Nanobody variants against a gammaproteobacterial nuclease domain-containing protein

A cysteine on a target helix, surrounded by leucines and a phenylalanine, marked the middle of the site. The target was a nuclease domain-containing protein from Gammaproteobacteria, possibly one domain of it, and the binder was a 126-residue nanobody. All structures and binding effects reported here were predicted by computation, not measured.

Target sequence: MSEITDSAAGAACELRLPGHCNWNSETTVACHLRLPGVAGTALKPSDLLTVRGCSACHDVIDGRAATDISRGELDRFILEAFCRTLLAYEREGLIEVVE

Starting nanobody: DVQLVESGGGLVQAGGSLRVSCAASGRTDDIFLMGWFRQAPGKEREFVAAILWINNSTYYADSVKGRFTISRDSAKNTVYLQMNSLKPEDTAVYYCAAVTLSRDPRTGEEKKKLYWGQGTQVTVSS

Modelled complex:
């Protein structure tokens, strides 16, 4: 468990999947990034490669819950959430930032 | 470390086009993605577009999809954002960002860094 992973508790969901997001910050976890070409490579899962997602959104991106969101739109939501999560990590001092 | 230099901002009329660019130098081998964020006065910095280094996949915020195009010139380690059909709502400082992932070969410790450029102003007049 890393400081980044622990930080997800109580944080806002950044996935915000339409029709799925429960907006319940108590369920938020650091979800690993699931985009084409990222998962399953020699690159080990990294805490930087995470998105903050509530339990409902997490189930959708992991394939445990059905969705009408197309794969392409889902990938877009996931990358956008990754970027919003990076901004949160910066605000919270959880990653090194070079300006 | 990576250094980012933006250029190409300016003043443009609504409906017009503008291209901004970001050149990366230094230890660019560790780049995972590069992208653009923007910050309007009184608002938080928000995601605009990104390109993954691994496979050149591109991603866009919903507000700019279909109007903005991110592209990459790998020979120059340069990322471009072509902005078409500009609206006053697109007025902001545009920041180039790079995310790097590296590993210390001695300890195996991962290093995760977020780099920001200094920003370039884009102003869209009505």
């Amino acid at each position: 468990m890393s400081e980044i992973t622990d930080s997800a508790a109580g944080a806002a969901c950044e996935l915000r999947l339409p029709g799925h997001c429960n907006w319940n910050s108590e369920t938020t976890v650091a979800c690993h990034l699931r985009l084409p070409g990222v998962a399953g490579t020699a690159l080990k899962p990294s805490d930087l490669l995470t998105v903050r997602g509530c339990s409902a959104c997490h189930d959708v991106i992991d394939g445990r819950a059905a969705t009408d969101i197309s794969r392409g739109e889902l990938d877009r939501f996931i990358l956008e959430a990754f970027c919003r999560t990076l901004l949160a990590y910066e605000r919270e001092g959880l990653i090194e930032v070079v300006e | 470390d990576v250094q980012l230099v933006e250029s190409g901002g300016g003043l443009v009329q609504a409906g017009g086009s503008l291209r901004v660019s970001c050149a990366a130098s230094g230890r660019t081998d560790d780049i995972f993605l590069m992208g653009w964020f923007r910050q309007a006065p009184g608002k938080e910095r928000e995601f605009v577009a990104a390109i993954l280094w691994i496979n050149n996949s591109t991603y866009y915020a919903d507000s700019v999809k279909g109007r903005f195009t991110i592209s990459r010139d790998s020979a120059k380690n340069t990322v471009y954002l072509q902005m078409n059909s500009l609206k006053p709502e697109d007025t902001a400082v545009y920041y180039c960002a790079a995310v790097t992932l590296s590993r210390d070969p001695r300890t195996g410790e991962e290093k995760k860094k977020l780099y920001w450029g200094q920003g370039t102003q884009v102003t869209v007049s009505s």

Numbering is sequential along each chain rather than by an antibody scheme. At the start, the binder's framework residues F37 and F47 covered that cysteine, target C83. CDR1 and CDR2 met the neighboring hydrophobic surface, while CDR3 paired its backbone with target E96 and V98. Each variant made one or more replacements in the binder and was compared with the incumbent, the best design up to that point.

1. Introduced into the starting design, R103→E produced a predicted gain in binding. This CDR3 arginine had no steady target contact, and the glutamate only grazed target K44. Removing a positive charge near that lysine may have helped, but the contacts explained little: binder E44 lost its salt bridge to target R91, and binder W116 its packing on target E90. The variant became the incumbent.

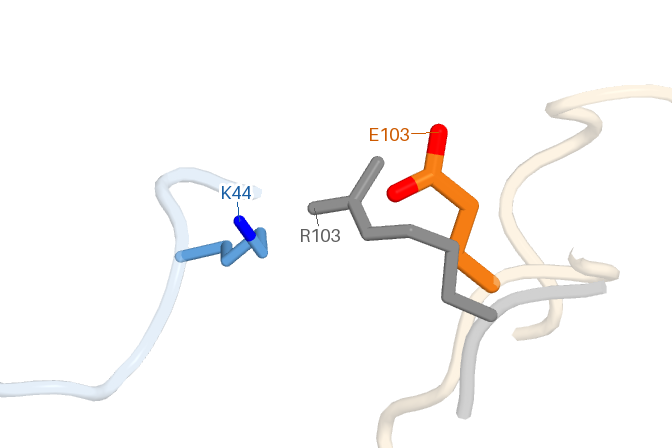
R103→E near target K44, with the old side chain in gray, the new one in orange and target residues in blue. The close-ups each come from a single predicted structure, whose polar contacts are dashed; the text follows the consensus of the predictions, so the two can differ.

2. For N55→G, predicted binding was much weaker than the incumbent's. The CDR2 asparagine had hydrogen-bonded to the backbone of target P36, whereas glycine made no steady contact. Binder L114 also lost its packing on target V97. The missing hydrogen bond, perhaps with added loop flexibility, was the likely cost. N55 was kept.

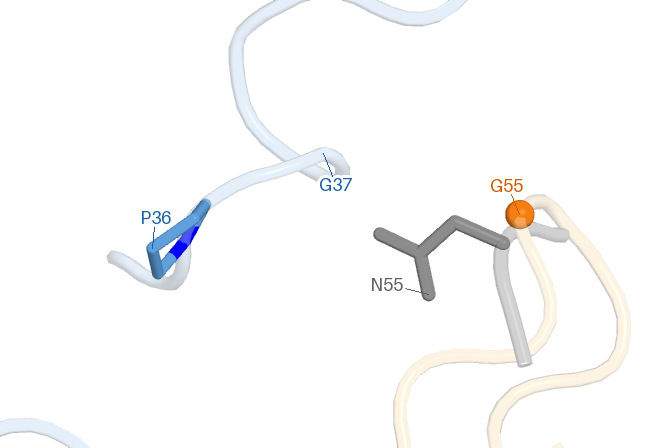
N55→G beside target P36 and G37.

3. With L33→S applied, the hold on the target was expected to weaken sharply. The binder's CDR1 leucine had packed against target F82, and with serine the complex could not be modelled reliably. A small polar side chain was probably a poor cover for that aromatic ring. The leucine stayed.

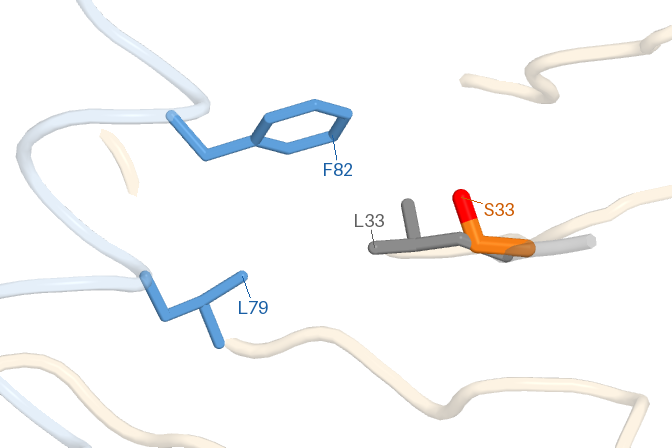
Binder L33→S with target L79 and F82.

4. The computed effect of V99→L on binding was strongly unfavorable. The CDR3 valine had only brushed target L86, yet the leucine variant had no dependable bound arrangement. Both residues are hydrophobic, so the extra bulk or the loss of β-branching may have disturbed the base of the loop. V99 was retained.

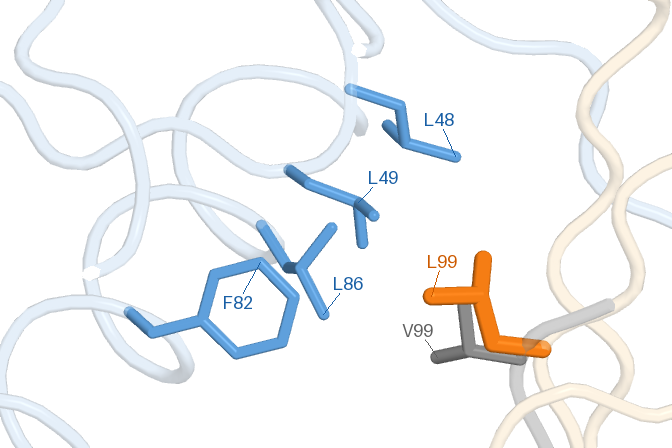
V99→L near target L48, L49, F82 and L86.

5. Relative to the incumbent, L114→M greatly weakened the predicted association. This CDR3 leucine had packed on target E90, I95 and V97 while its backbone hydrogen-bonded to target E96 and V98. No convincing complex emerged with methionine. Its longer, more flexible side chain may have anchored the paired backbone less well, and it was not adopted.

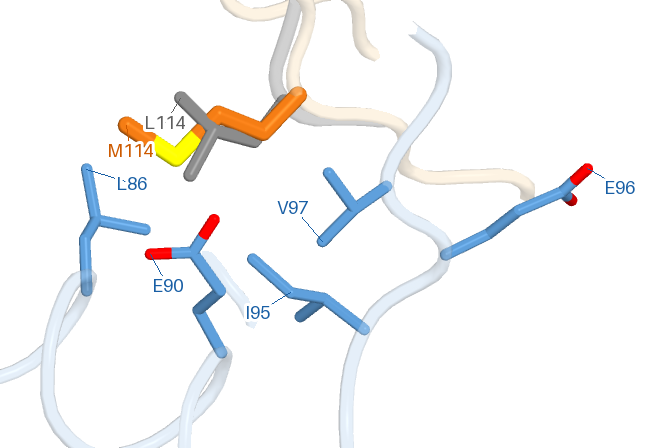
L114→M among target L86, E90, I95, E96 and V97.

6. The binder was changed by L52→F, and a large impairment of predicted binding followed. The CDR2 leucine had made only glancing contact with target L35 and V38. With phenylalanine the binder's placement became uncertain, which suggested that light contact did not mean room for a rigid ring. L52 remained.

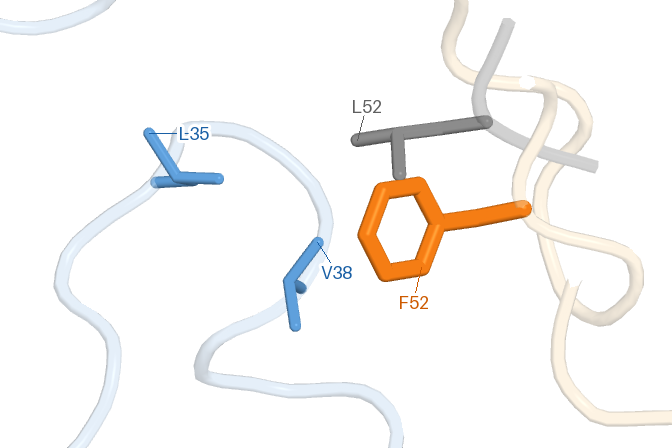
L52→F next to target L35 and V38.

7. In the incumbent, L114→N produced a large loss in computed binding. As with methionine, no reliable complex was obtained to show what replaced the leucine's contacts. Asparagine offers a polar amide where target I95 and V97 presented hydrocarbon. Together, the two variants suggested that both the shape and the hydrophobicity of leucine mattered, and it was kept.

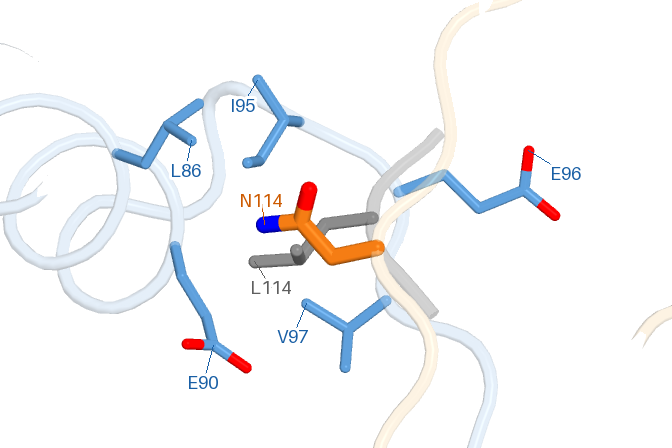
L114→N with target L86, E90, I95, E96 and V97.

8. For I54→N, the prediction was weaker binding than the incumbent's. The CDR2 isoleucine had packed on target T41, while asparagine instead hydrogen-bonded to the backbone of target G37. The new bond apparently did not repay the lost nonpolar contact, perhaps because the amide had to give up water to form it. I54 stayed.

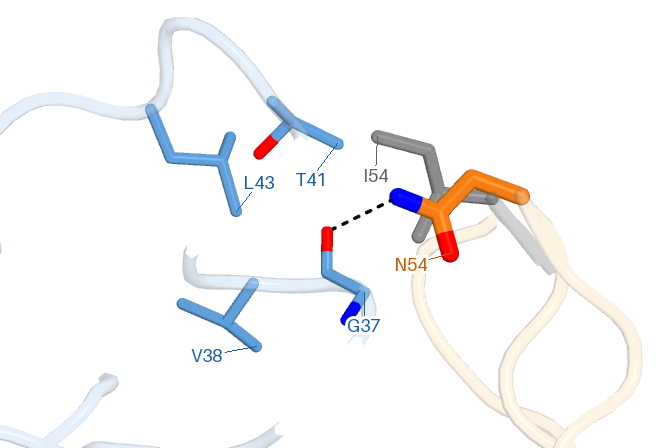
I54→N near target G37, V38, T41 and L43.

9. When K112→M was applied, binding was expected to strengthen greatly. The CDR3 lysine had packed on target L48. Methionine kept that contact and also reached target L86, and neighboring binder K111 gained a salt bridge to target E96. An uncharged chain of similar length probably suited these leucines better than one ending in a charge. This variant became the incumbent.

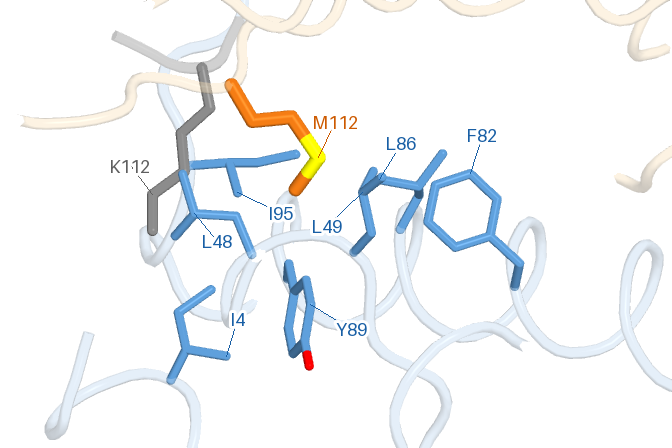
K112→M amid target residues including L48, L49, L86 and I95.

10. The modelled effect of L101→S on binding was strongly unfavorable. The CDR3 leucine had rested on target S46, L48 and L49, but serine scarcely reached L49. Binder K111 also lost its bridge to target E96, and binder L114 its packing on target V97. Uncovering the leucine pair may thus have loosened more of the loop. L101 was kept.

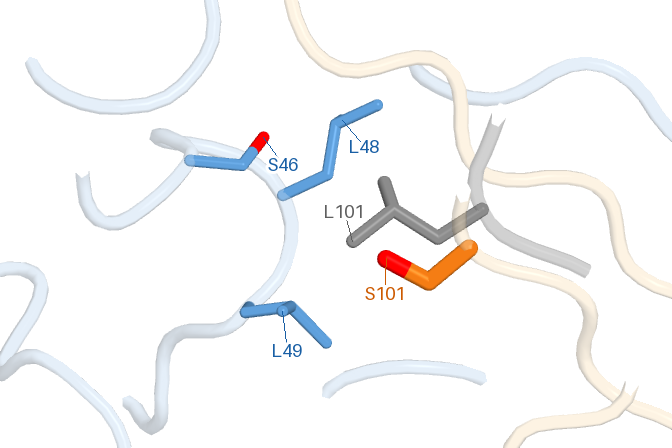
L101→S beside target S46, L48 and L49.

11. Together, I54→L, V99→W, L101→E and M112→K greatly weakened the predicted association, and no trustworthy complex was found. Binder positions 101 and 112 now carried charges where hydrophobic side chains had met target L48, and tryptophan added bulk near target L86. Reverting position 112 undid an earlier gain, but the loss could not be assigned to one replacement. None was carried forward.

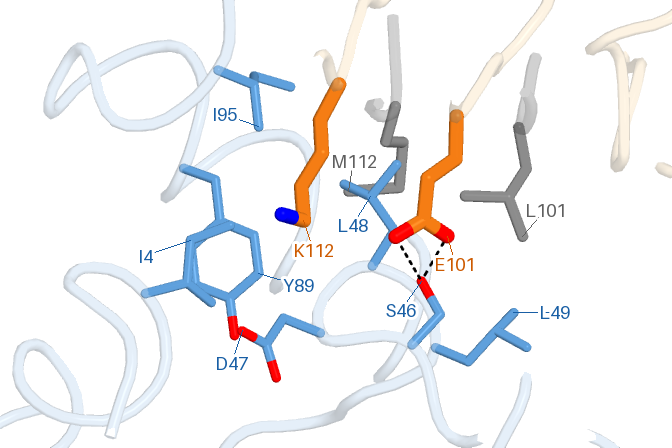
M112→K and L101→E near target residues including S46, D47, L48, L49 and I95.

12. The binder received I54→V, Y59→W, L101→E and Y115→H, and predicted binding was severely impaired. In CDR2, the valine packed on target V38. Y59 had lain on target L35, D75 and L79, whereas tryptophan contacted L79, E80 and C83 and hydrogen-bonded to the L79 backbone. In CDR3, the glutamate lost the target's leucine pair, while histidine still packed on target V98. Binder F32 and F47 also lost contacts. The causes could not be separated, and the set was dropped.

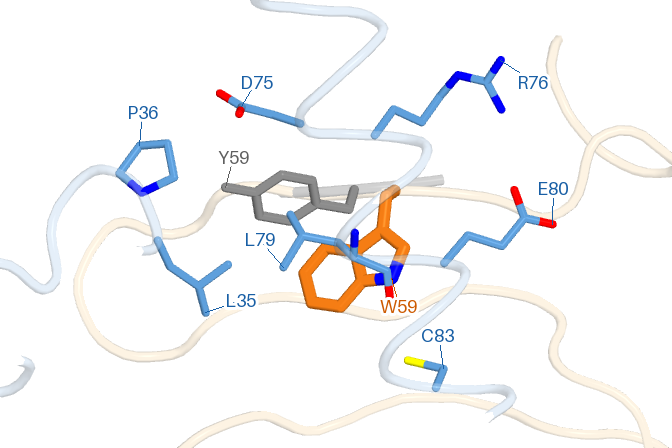
Y59→W with target residues including L35, D75, L79, E80 and C83.

13. Introduced into the incumbent, K113→H produced a predicted loss in binding. The CDR3 lysine had packed on target E96 and formed a salt bridge with it. Histidine kept the packing but made a hydrogen bond instead. Binder K111 lost its own bridge to E96, and binder E110 its packing on target S46, so the cost may have come from a wider disturbance of the loop. The incumbent stood.

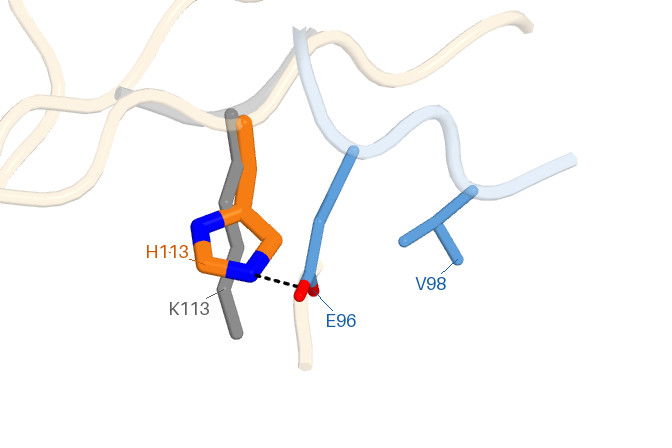
K113→H beside target E96 and V98.

14. For L101→N, computed binding was far weaker than the incumbent's. The leucine's packing on target S46, L48 and L49 gave way to faint contacts with target L43, K44 and L49. Binder F32 gained target L43, while binder D62 lost its packing on target R76. Asparagine is close to leucine in size, so polarity was the likelier problem, consistent with the serine variant. L101 again stayed.

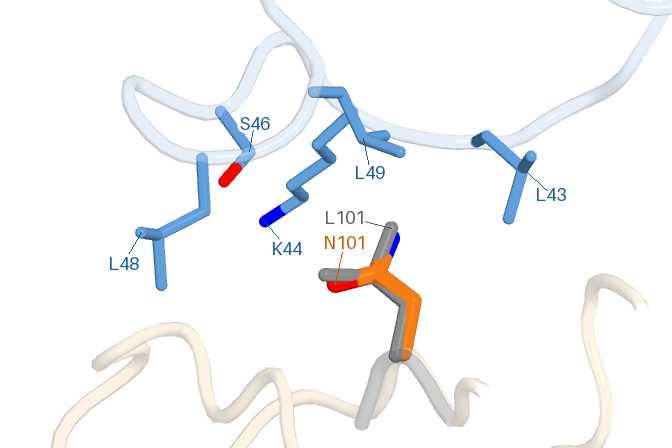
L101→N near target L43, K44, S46, L48 and L49.

15. With Y59→M, K111→G, K113→R and Y115→F applied, binding was expected to weaken markedly. Arginine preserved the salt bridge to target E96, and phenylalanine the packing on target V98. Glycine, however, removed the other bridge to E96, and methionine gave up target L35 and D75 to lie on L79 and E80. Binder K65 gained a bridge to target E80, but binder D62 came close to that like charge. No single cause was isolated, and all four were discarded.

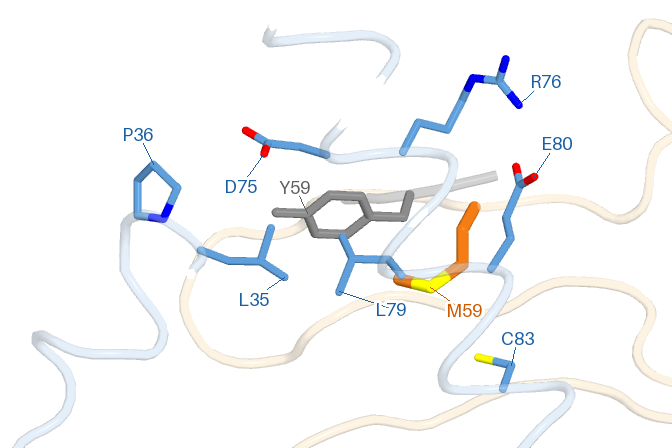
Y59→M with target residues including L35, D75, L79 and E80.

16. The predicted effect of Y59→I alone was strongly unfavorable. Isoleucine packed on target R76, L79 and E80, leaving L35 and D75. Binder F32, F37 and F47 lost their contacts with target L33, C83 and L79, respectively, and binder D62 again approached target E80. The tryptophan and methionine variants had shown a similar shift, suggesting that tyrosine helped position this whole face of the binder. Y59 was retained.

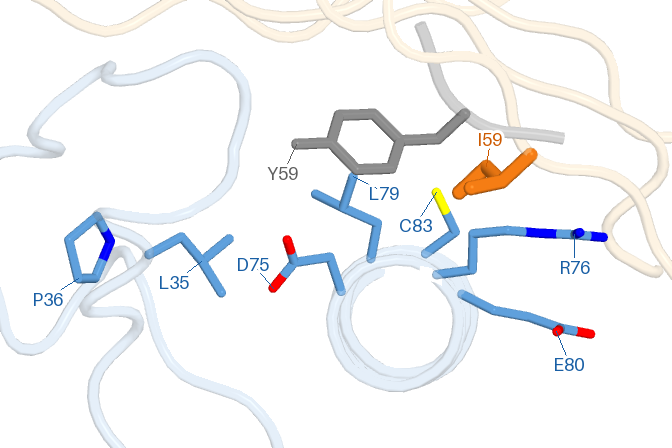
Y59→I against target residues including L35, D75, R76, L79 and E80.

17. Relative to the incumbent, the combination of D29→S, E103→G, M112→L and K113→I strengthened the predicted association. Binder position 29, in CDR1, and position 103 had no steady target contact before or after. Leucine at 112 kept target L48 and exchanged L86 for I95. Isoleucine packed on target E96 without a salt bridge, while binder K111 kept its bridge, which it had lost in the histidine variant. No replacement could be credited individually, and all four entered the new incumbent.

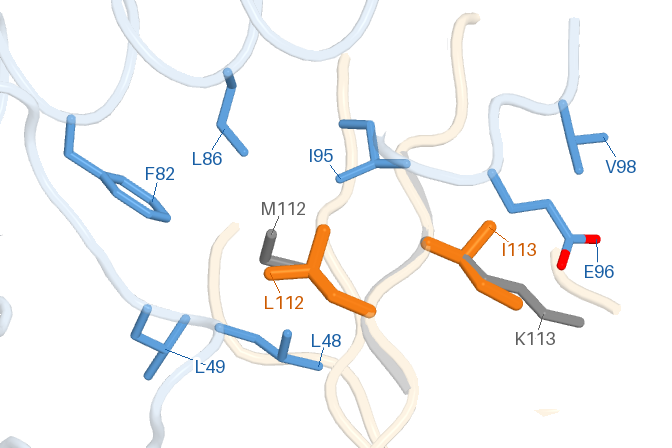
M112→L and K113→I near target residues including L48, L86, I95 and E96.

18. The binder was changed by Y115→L, with essentially no net effect on predicted binding. Leucine packed on target V98 as the CDR3 tyrosine had, and binder L114 gained packing on target E90. The contact with V98 apparently needed neither a ring nor a hydroxyl. The incumbent kept Y115.

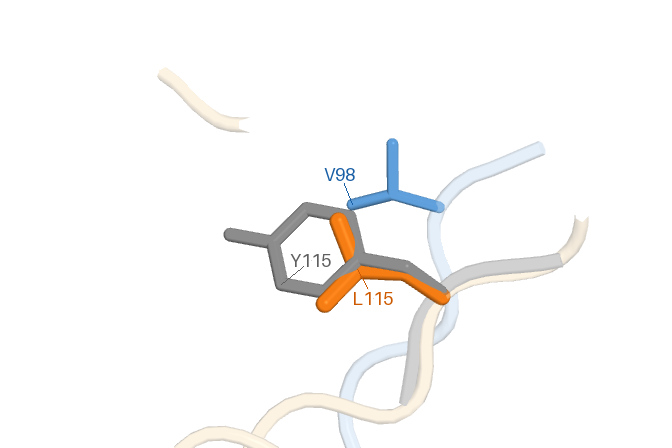
Y115→L beside target V98.

19. Placed in the incumbent, V99→A produced a loss in computed binding. Alanine lost the valine's light touch on target L86. Some contacts formed elsewhere, including binder L112 with L86, but binder F32 lost target L33 and V38, and binder L114 lost target V97. Since leucine had also weakened predicted binding, valine probably had the size needed to support the surrounding loops. It was kept.

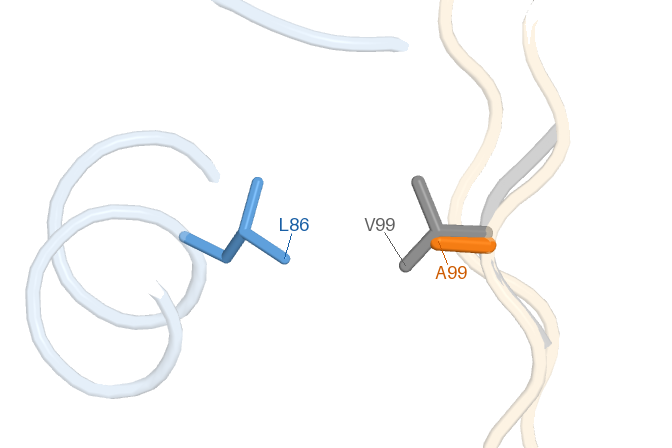
V99→A near target L86.

The best design overall was variant 17, which differed from the start by D29→S, R103→G, K112→L and K113→I. Its predicted binding was far better than the starting nanobody's, and its interface was modelled with confidence.

Final nanobody: DVQLVESGGGLVQAGGSLRVSCAASGRTSDIFLMGWFRQAPGKEREFVAAILWINNSTYYADSVKGRFTISRDSAKNTVYLQMNSLKPEDTAVYYCAAVTLSGDPRTGEEKLILYWGQGTQVTVSS

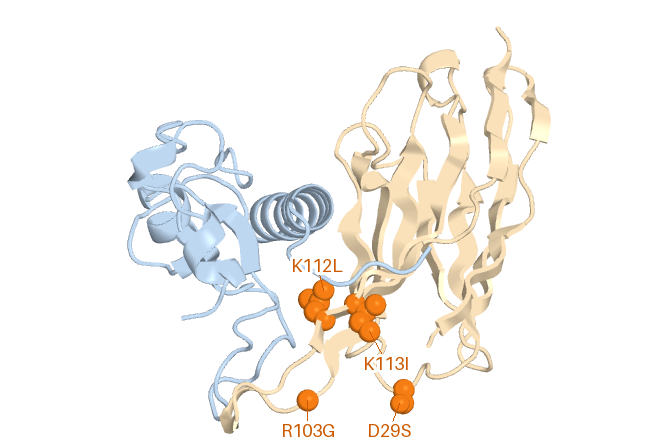
The final complex, with the target in pale blue, the binder in pale orange and side chains that differ from the start as orange spheres.

Against this target, the predictions favored closely fitted hydrophobic cover. Binder L101 covered target L48 and L49, and position 112 beside it did best with an uncharged, nonpolar chain: methionine alone, or leucine in combination. Binder L114 rested on target I95 and V97 and paired its backbone with E96 and V98. Binder L33 met target F82, and binder Y59 spanned target L35, D75 and L79. The binder's F32, F37, F47 and W116 completed the hydrophobic surface but were never varied.

Around that surface, the predictions favored binder N55 for its hydrogen bond to the target P36 backbone, and isoleucine over asparagine at 54. Binder D62, K65 and K111 formed salt bridges with target R76, E73 and E96, respectively, although their individual worth was not isolated. Position 115 accepted leucine, and 113 did without its charge in the best combination. The changes to avoid were polar side chains at binder positions 33, 101 and 114, lysine at 112, and departures from Y59. Methionine at 114, a ring at 52, and a larger or smaller residue at 99 were also disfavored, so hydrophobicity appeared to help only where the shape fitted.